The target is ribonuclease P protein component 2 from a Candidatus Aenigmatarchaeota archaeon, possibly a single domain of it. The site spans a helical surface and a neighbouring loop, with strand residues at its edge. The binder is a 125-residue nanobody with three recognition loops, CDR1 to CDR3.

Target sequence: MAEEKRPKPLPPSLRGRRRYLAFHVISEEKVLLQDLINTIWHSFLNFLGETGTSKAEIRIIKDTYDEKRQMGIIRCSHESVEGVRAALALIQRTGDTKVVFRVLGISGSIKATKIKFFGESRLTEFTR

Starting nanobody: QVQLQESGGGLVQPGGSLRLSCAASGFTDFPLYYGWFRQAPGKEREFVAASLTVTGRTNYADSVKGRFTISTDNAKNTVYLQMNSLNSGDTAVYYCAAVGYYTLGYSLPETYEYWGQGTQVTVSS

Here is the predicted structure of the unmutated complex.
């Protein structure tokens, strides 16, 4: 989009209403992040459609994926949370592996999401 | 740090072929689209091809459809542009681009977050 054609940023109270959805993948076999990403995006496109997926402003936060626990975080727009939850719930397989997506919860930041749903705490940094 | 590095440009005769490569590194998000754009002297940068990495869906500018093929090697984080049946109108600097979010504007340069330095393709008789 040309610079002069871009709309002005929304006021802070309207823009940046992002939500971070923590998910847990339950499966009999380990699911690699790359396979999971492909599956999730196919579900978003199939369920939300092209326009819905674009409006959802989805990002899969790769650095938060805990491969051992199969837990991760997806960012989306506030308005799209229920659609994103539904699309995840419809997933039944990643490749040949049966999976169940369990949404652990939703929060307004990556840090809050990790603390509430991944068991991270500033106090756990003091080991002795 | 995100970096895109093009290679494979050069001088080729009309009717010839070239294969451009673009190696991507430093992404914290997976690149969701790769795009190729080109710019001839005195002209605006124009769309050539795009690939949606997670589905393999491709789109091409009308001027290159049937002659150019975009492809990806996700294991190597590399995108390719196979250019066949080249003609003088294809002479340009070719740019690799990437973006980490889903967009309907894959043909618009302004939607892409990251750009390579460009590689020169010259088709001369």

All structures and binding effects here are computed, and none is an experimental result. Residues are numbered sequentially along each chain, without an antibody numbering scheme. Each variant is built on and compared with the reference, the best design so far, which is initially the starting nanobody.

## An isomer at 108

What does Leu108Ile do in the binder's CDR3? It is predicted to leave the stability of the complex about unchanged. Neither side chain keeps a regular contact with the target, so moving the branch point probably matters little. The reference keeps Leu108.

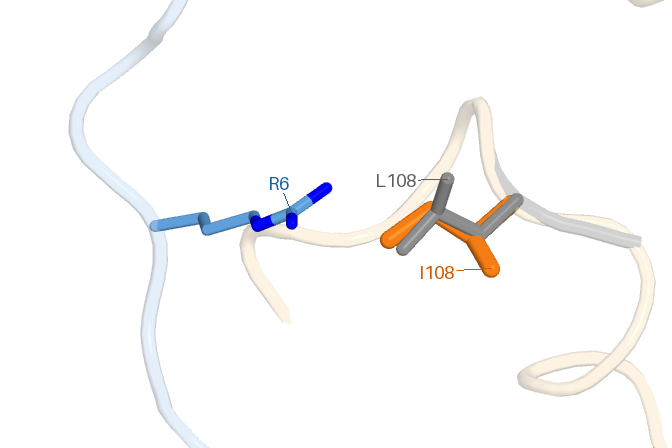
Leu108Ile near target Arg6, with the old binder laid onto the new pose, the old side chain in gray, the new in orange and the target's residues in blue. Here and below, any dashes link polar atoms that lie close in one sampled model; the text counts only contacts that most of the models share.

## Positions 32 and 53

What follows from Leu32Pro + Thr53Ile, in CDR1 and CDR2? The pair is predicted to stabilize the complex, and this variant becomes the reference.

Pro32 rests against target Trp41, as leucine did, while position 53 has no lasting contact before or after. The pose shifts, bringing binder Thr28 against target Asp63 and binder Phe30 against target Ile60. Proline may shape CDR1 favorably by restricting its backbone, but this variant cannot separate the two mutations.

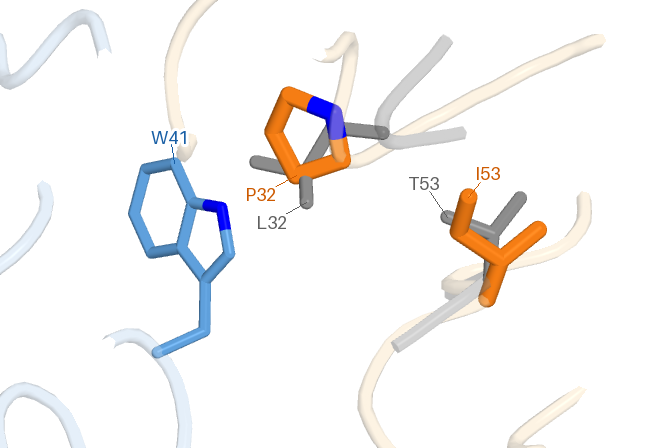
Leu32Pro + Thr53Ile, shown with target Trp41.

## A ring for a charge at 29

How does Asp29Phe in CDR1 fare? It is predicted to stabilize the complex greatly, and Phe29 is carried forward.

Asp29 forms a salt bridge with target Arg59, whereas phenylalanine lies against that same residue. Arginine offers a hydrocarbon stem and a flat guanidinium group, both good partners for a ring. Covering them may be worth more than a salt bridge competing with water, especially as the starting design also pairs Arg59 with binder Glu113.

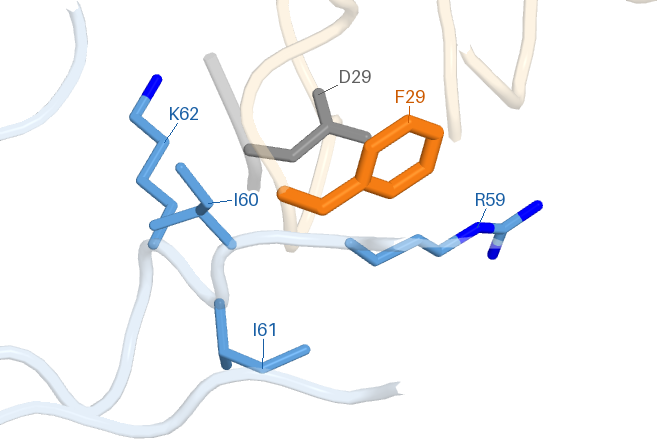
Asp29Phe beside target Arg59, Ile60, Ile61 and Lys62.

## An aromatic at 52

What happens with Leu52Phe in CDR2? The prediction is that it stabilizes the complex, so Phe52 joins the reference.

Neither residue touches the target consistently in this comparison. The new contact appears elsewhere, between binder Phe29 and target Ile61. The larger ring may help seat the loops, though its own contacts do not explain the gain.

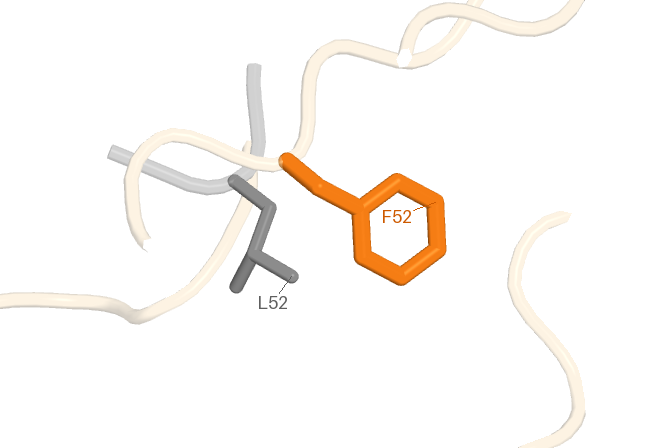
Leu52Phe, with no target residue close enough to be drawn.

## Leucine at 32

What if Pro32Leu restores the original CDR1 residue? This is predicted to destabilize the complex severely, and Pro32 stays.

Proline lies against target Trp41, but with leucine the binder has no reliable placement. Leucine does reach Trp41 in the starting design, so its suitability depends on context. The shifted pose or the intervening mutations probably make proline's compact, rigid ring important.

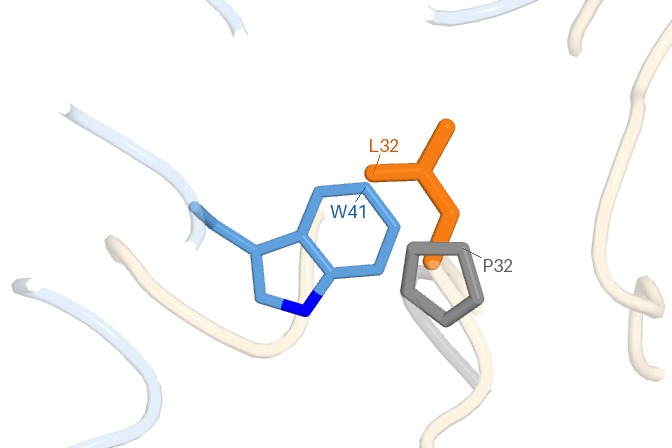
Pro32Leu near target Trp41, with the variant laid onto the reference pose.

## Positions 104 and 112

What is the effect of Leu104Phe + Tyr112Leu, both in CDR3? Together they are predicted to destabilize the complex strongly, and neither is kept.

In the reference, Leu104 sits against target Glu50 and Tyr112 has no regular target contact. The variant yields no dependable pose. A bulky ring might crowd the interface, or losing tyrosine might unsettle the loop; this pair alone cannot tell us which.

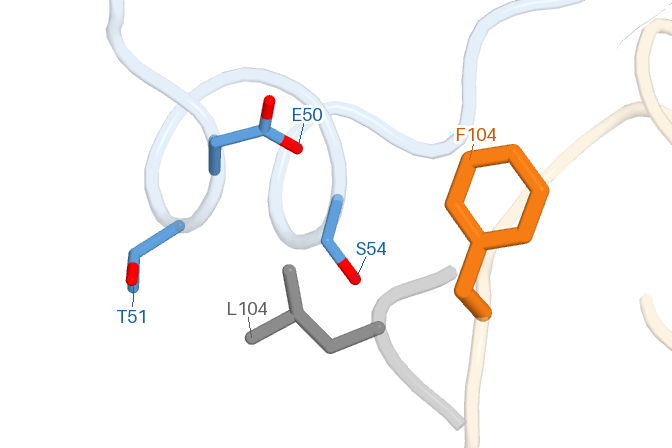
Leu104Phe near target Glu50, Thr51 and Ser54, with the variant laid onto the reference pose.

## One methyl fewer at 55

What does Thr55Ser change in CDR2? It is predicted to stabilize the complex, giving a new reference.

Threonine only grazes target Leu45, whereas serine hydrogen-bonds to target Asn38 through both backbone and side chain. Binder Ile53 now meets target Ile37 and Trp41, and framework Asn77 hydrogen-bonds to target Lys62, although binder Thr28 loses its contact with target Asp63. Removing the methyl while keeping the hydroxyl plausibly lets CDR2 settle closer to the helix.

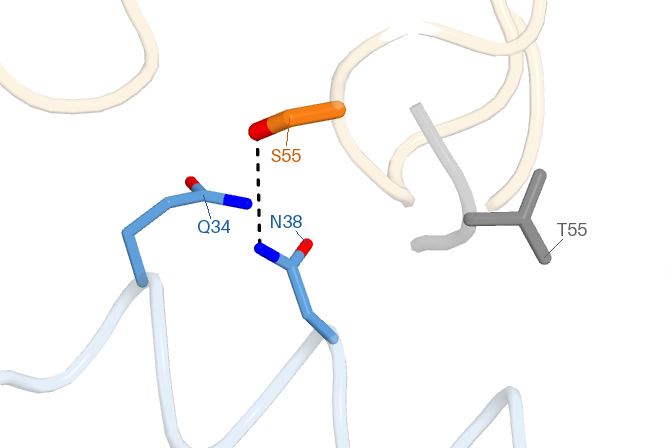
Thr55Ser beside target Gln34 and Asn38, with the old binder laid onto the new pose.

## A longer side chain at 99

How does Val99Leu, at the base of CDR3, perform? The complex is predicted to be greatly destabilized, so Val99 remains.

Neither residue holds a target contact, yet interactions disappear elsewhere. Binder Asn77 and Gly100 lose their hydrogen bonds to target Lys62 and Arg59, respectively, and binder Leu104 leaves target Glu50. Valine likely supports the loop in a way the longer leucine cannot.

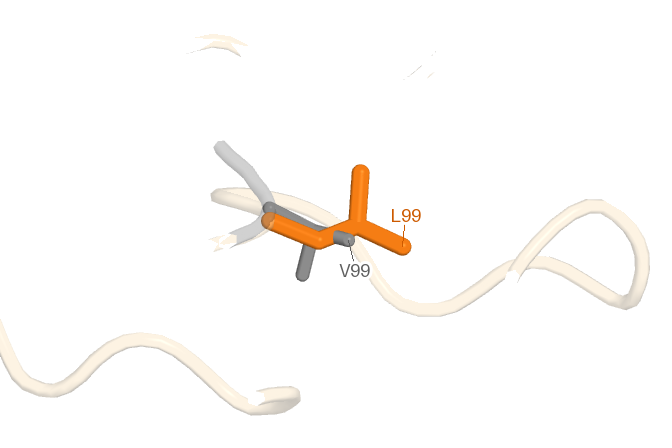
Val99Leu, with no target residue near enough to appear.

## One methyl more at 100

What comes of Gly100Ala in CDR3? No appreciable change in stability is predicted, and the reference retains glycine.

Gly100 hydrogen-bonds through its backbone to target Arg59, while alanine only brushes target Ile58 and Arg59. The contacts do not show why losing that bond costs so little.

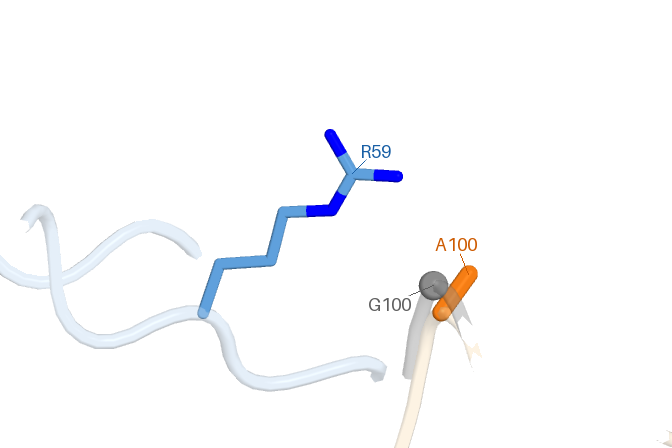
Gly100Ala next to target Arg59.

## Positions 29 and 101

What do Phe29Tyr + Tyr101Arg do in CDR1 and CDR3? They are predicted to destabilize the complex sharply, and both are dropped.

In the reference, Phe29 covers target Arg59 and Ile61. Tyr101 hydrogen-bonds to target Arg18 and Arg75 and nestles against Glu57, Arg59 and Arg75. The variant cannot be placed with confidence. Another positive charge among these arginines could be repelled, but the added hydroxyl at 29 may also contribute.

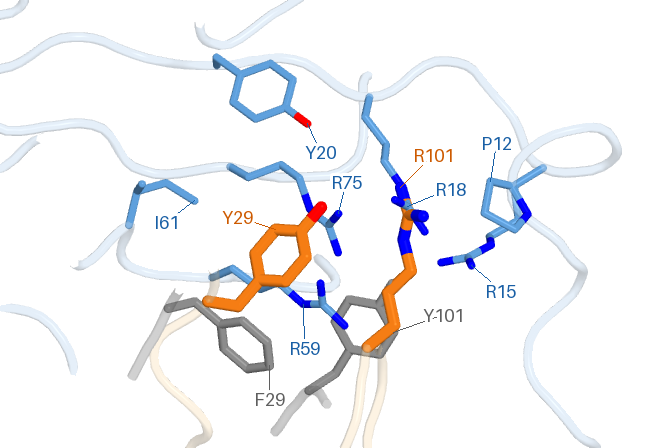
Phe29Tyr + Tyr101Arg laid onto the reference pose, with target residues including Arg18, Arg59, Ile61 and Arg75.

## Proline at 53

What about Ile53Pro in CDR2? A large destabilization of the complex is predicted, and Ile53 is retained.

Isoleucine fits against target Ile37 and Trp41 and makes a backbone hydrogen bond to Gln34; proline keeps none of these. The pose shifts, and binder Ser55, Asn77 and Tyr102 lose hydrogen bonds to target Asn38, Lys62 and Ser54, respectively. Proline has no backbone NH and restricts the chain's shape, which probably distorts this loop.

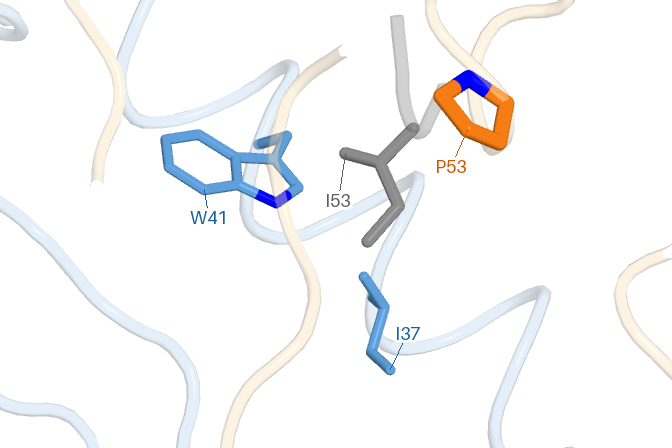
Ile53Pro with target Ile37 and Trp41.

## Positions 102 and 111

How do Tyr102Gln + Thr111Asp affect CDR3? This pair is predicted to destabilize the complex heavily, so the reference stands.

Tyr102 lies against target Trp41, Leu45, Glu50, Thr53 and Ser54, hydrogen-bonding to Glu50 and, through its backbone, to Ser54. Thr111 has no persistent contact. No trustworthy pose emerges for the variant. Losing the broad aromatic surface is the likelier cause, though the new charge at 111 cannot be excluded.

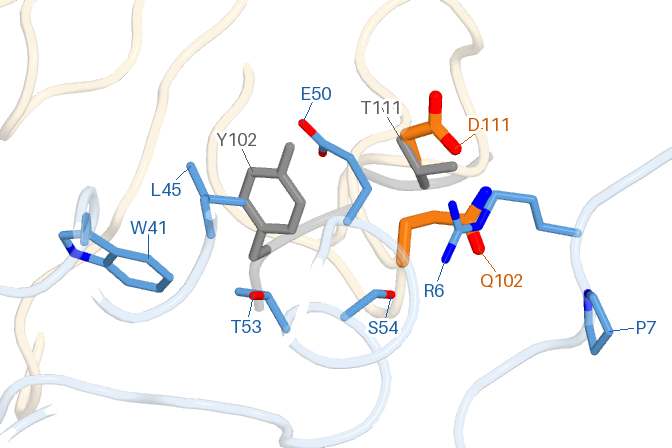
Tyr102Gln + Thr111Asp laid onto the reference pose, with target residues including Trp41, Leu45, Glu50, Thr53 and Ser54.

## Positions 29 and 52

What results from Phe29Leu + Phe52Trp in CDR1 and CDR2? The complex is predicted to be much destabilized, and both phenylalanines stay.

In the current reference, Phe52 reaches target Trp41 and Leu45, while Phe29 covers target Arg59 and Ile61. The variant's placement is unresolved. Leucine may cover too little, tryptophan may be too large, or both.

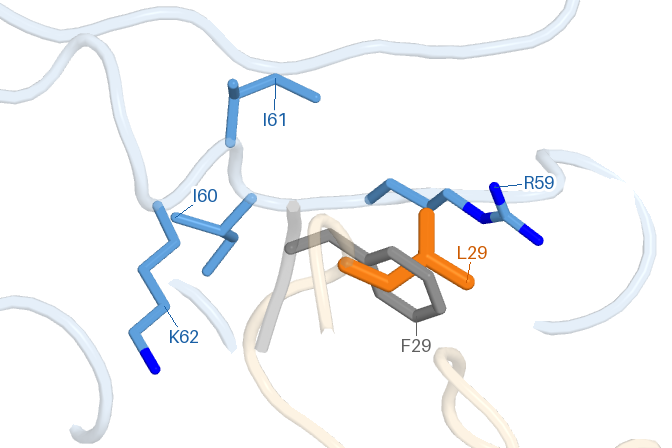
Phe29Leu near target Arg59, Ile60, Ile61 and Lys62, with the variant laid onto the reference pose.

## An amide at 28

What does Thr28Asn bring to CDR1? It is predicted neither to stabilize nor to destabilize the complex noticeably, and Thr28 is kept.

Both residues form a backbone-to-backbone hydrogen bond with target Lys62. Asparagine also touches target Asp63 and hydrogen-bonds to its backbone. Meanwhile, binder Thr103 replaces Tyr102 as a hydrogen-bond partner of target Ser54. The added polar contacts may merely replace bonds to water.

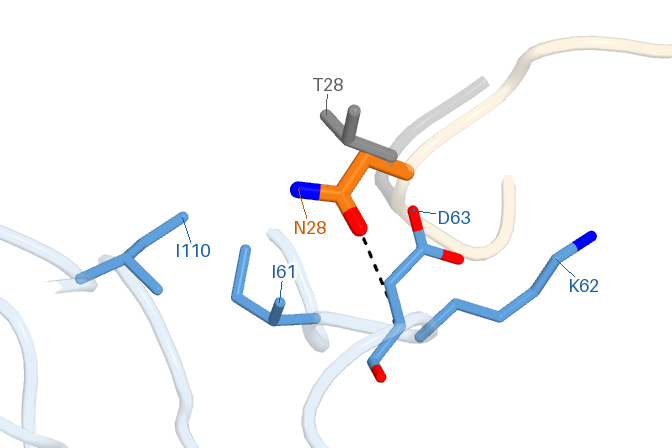
Thr28Asn with target Ile61, Lys62, Asp63 and Ile110.

## Phenylalanine at 104

What does Leu104Phe do by itself in CDR3? It is predicted to destabilize the complex severely, and Leu104 remains.

Leucine's contact with target Glu50 gives way to a complex with no reliable pose. The ring may fit poorly here, and its electron-rich face is a poor partner for a carboxylate. This mutation could account for the earlier result with Tyr112Leu, whose own effect remains unknown.

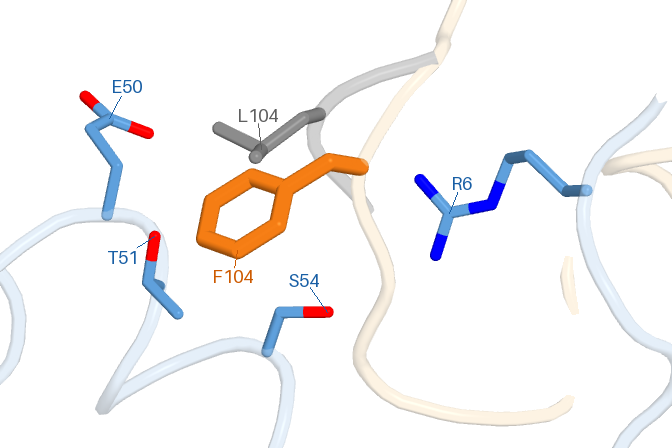
Leu104Phe near target Arg6, Glu50, Thr51 and Ser54, with the variant laid onto the reference pose.

## The resulting design

The best design carries Asp29Phe + Leu32Pro + Leu52Phe + Thr53Ile + Thr55Ser. Its complex is predicted to be far more stable than the starting one, with a confidently modelled interface.

Final nanobody: QVQLQESGGGLVQPGGSLRLSCAASGFTFFPPYYGWFRQAPGKEREFVAASFIVSGRTNYADSVKGRFTISTDNAKNTVYLQMNSLNSGDTAVYYCAAVGYYTLGYSLPETYEYWGQGTQVTVSS

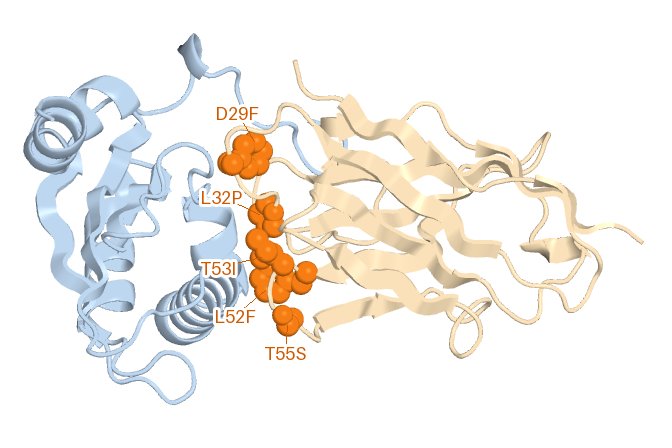
The whole final complex, with the target pale blue, the binder pale orange and side chains that differ from the start as orange spheres.

## What this target wants

The predictions favor nonpolar cover around target Trp41, supplied by binder Pro32, Phe52, Ile53, Val54 and Tyr102. Along the target's loop, they favor phenylalanine over aspartate at binder position 29, against Arg59 and Ile61. Binder Phe30 links the two regions, touching target Leu33, Ile37, Ile60 and Lys62.

Polar groups complete the modelled interface: a small hydroxyl side chain at binder position 55 for target Asn38, Tyr101 for target Arg18 and Arg75, and Tyr102 for target Glu50. Framework Asn74 and Asn77 meet target Gln34 and Lys62.

In this pose, the predictions argue against leucine at binder positions 32 and 99, proline at 53 and phenylalanine at 104. They also favor keeping the rings at 29, 52, 101 and 102, although the losses there come from paired mutations. Positions 28, 100 and 108 tolerate the modest changes tried, without predicted benefit.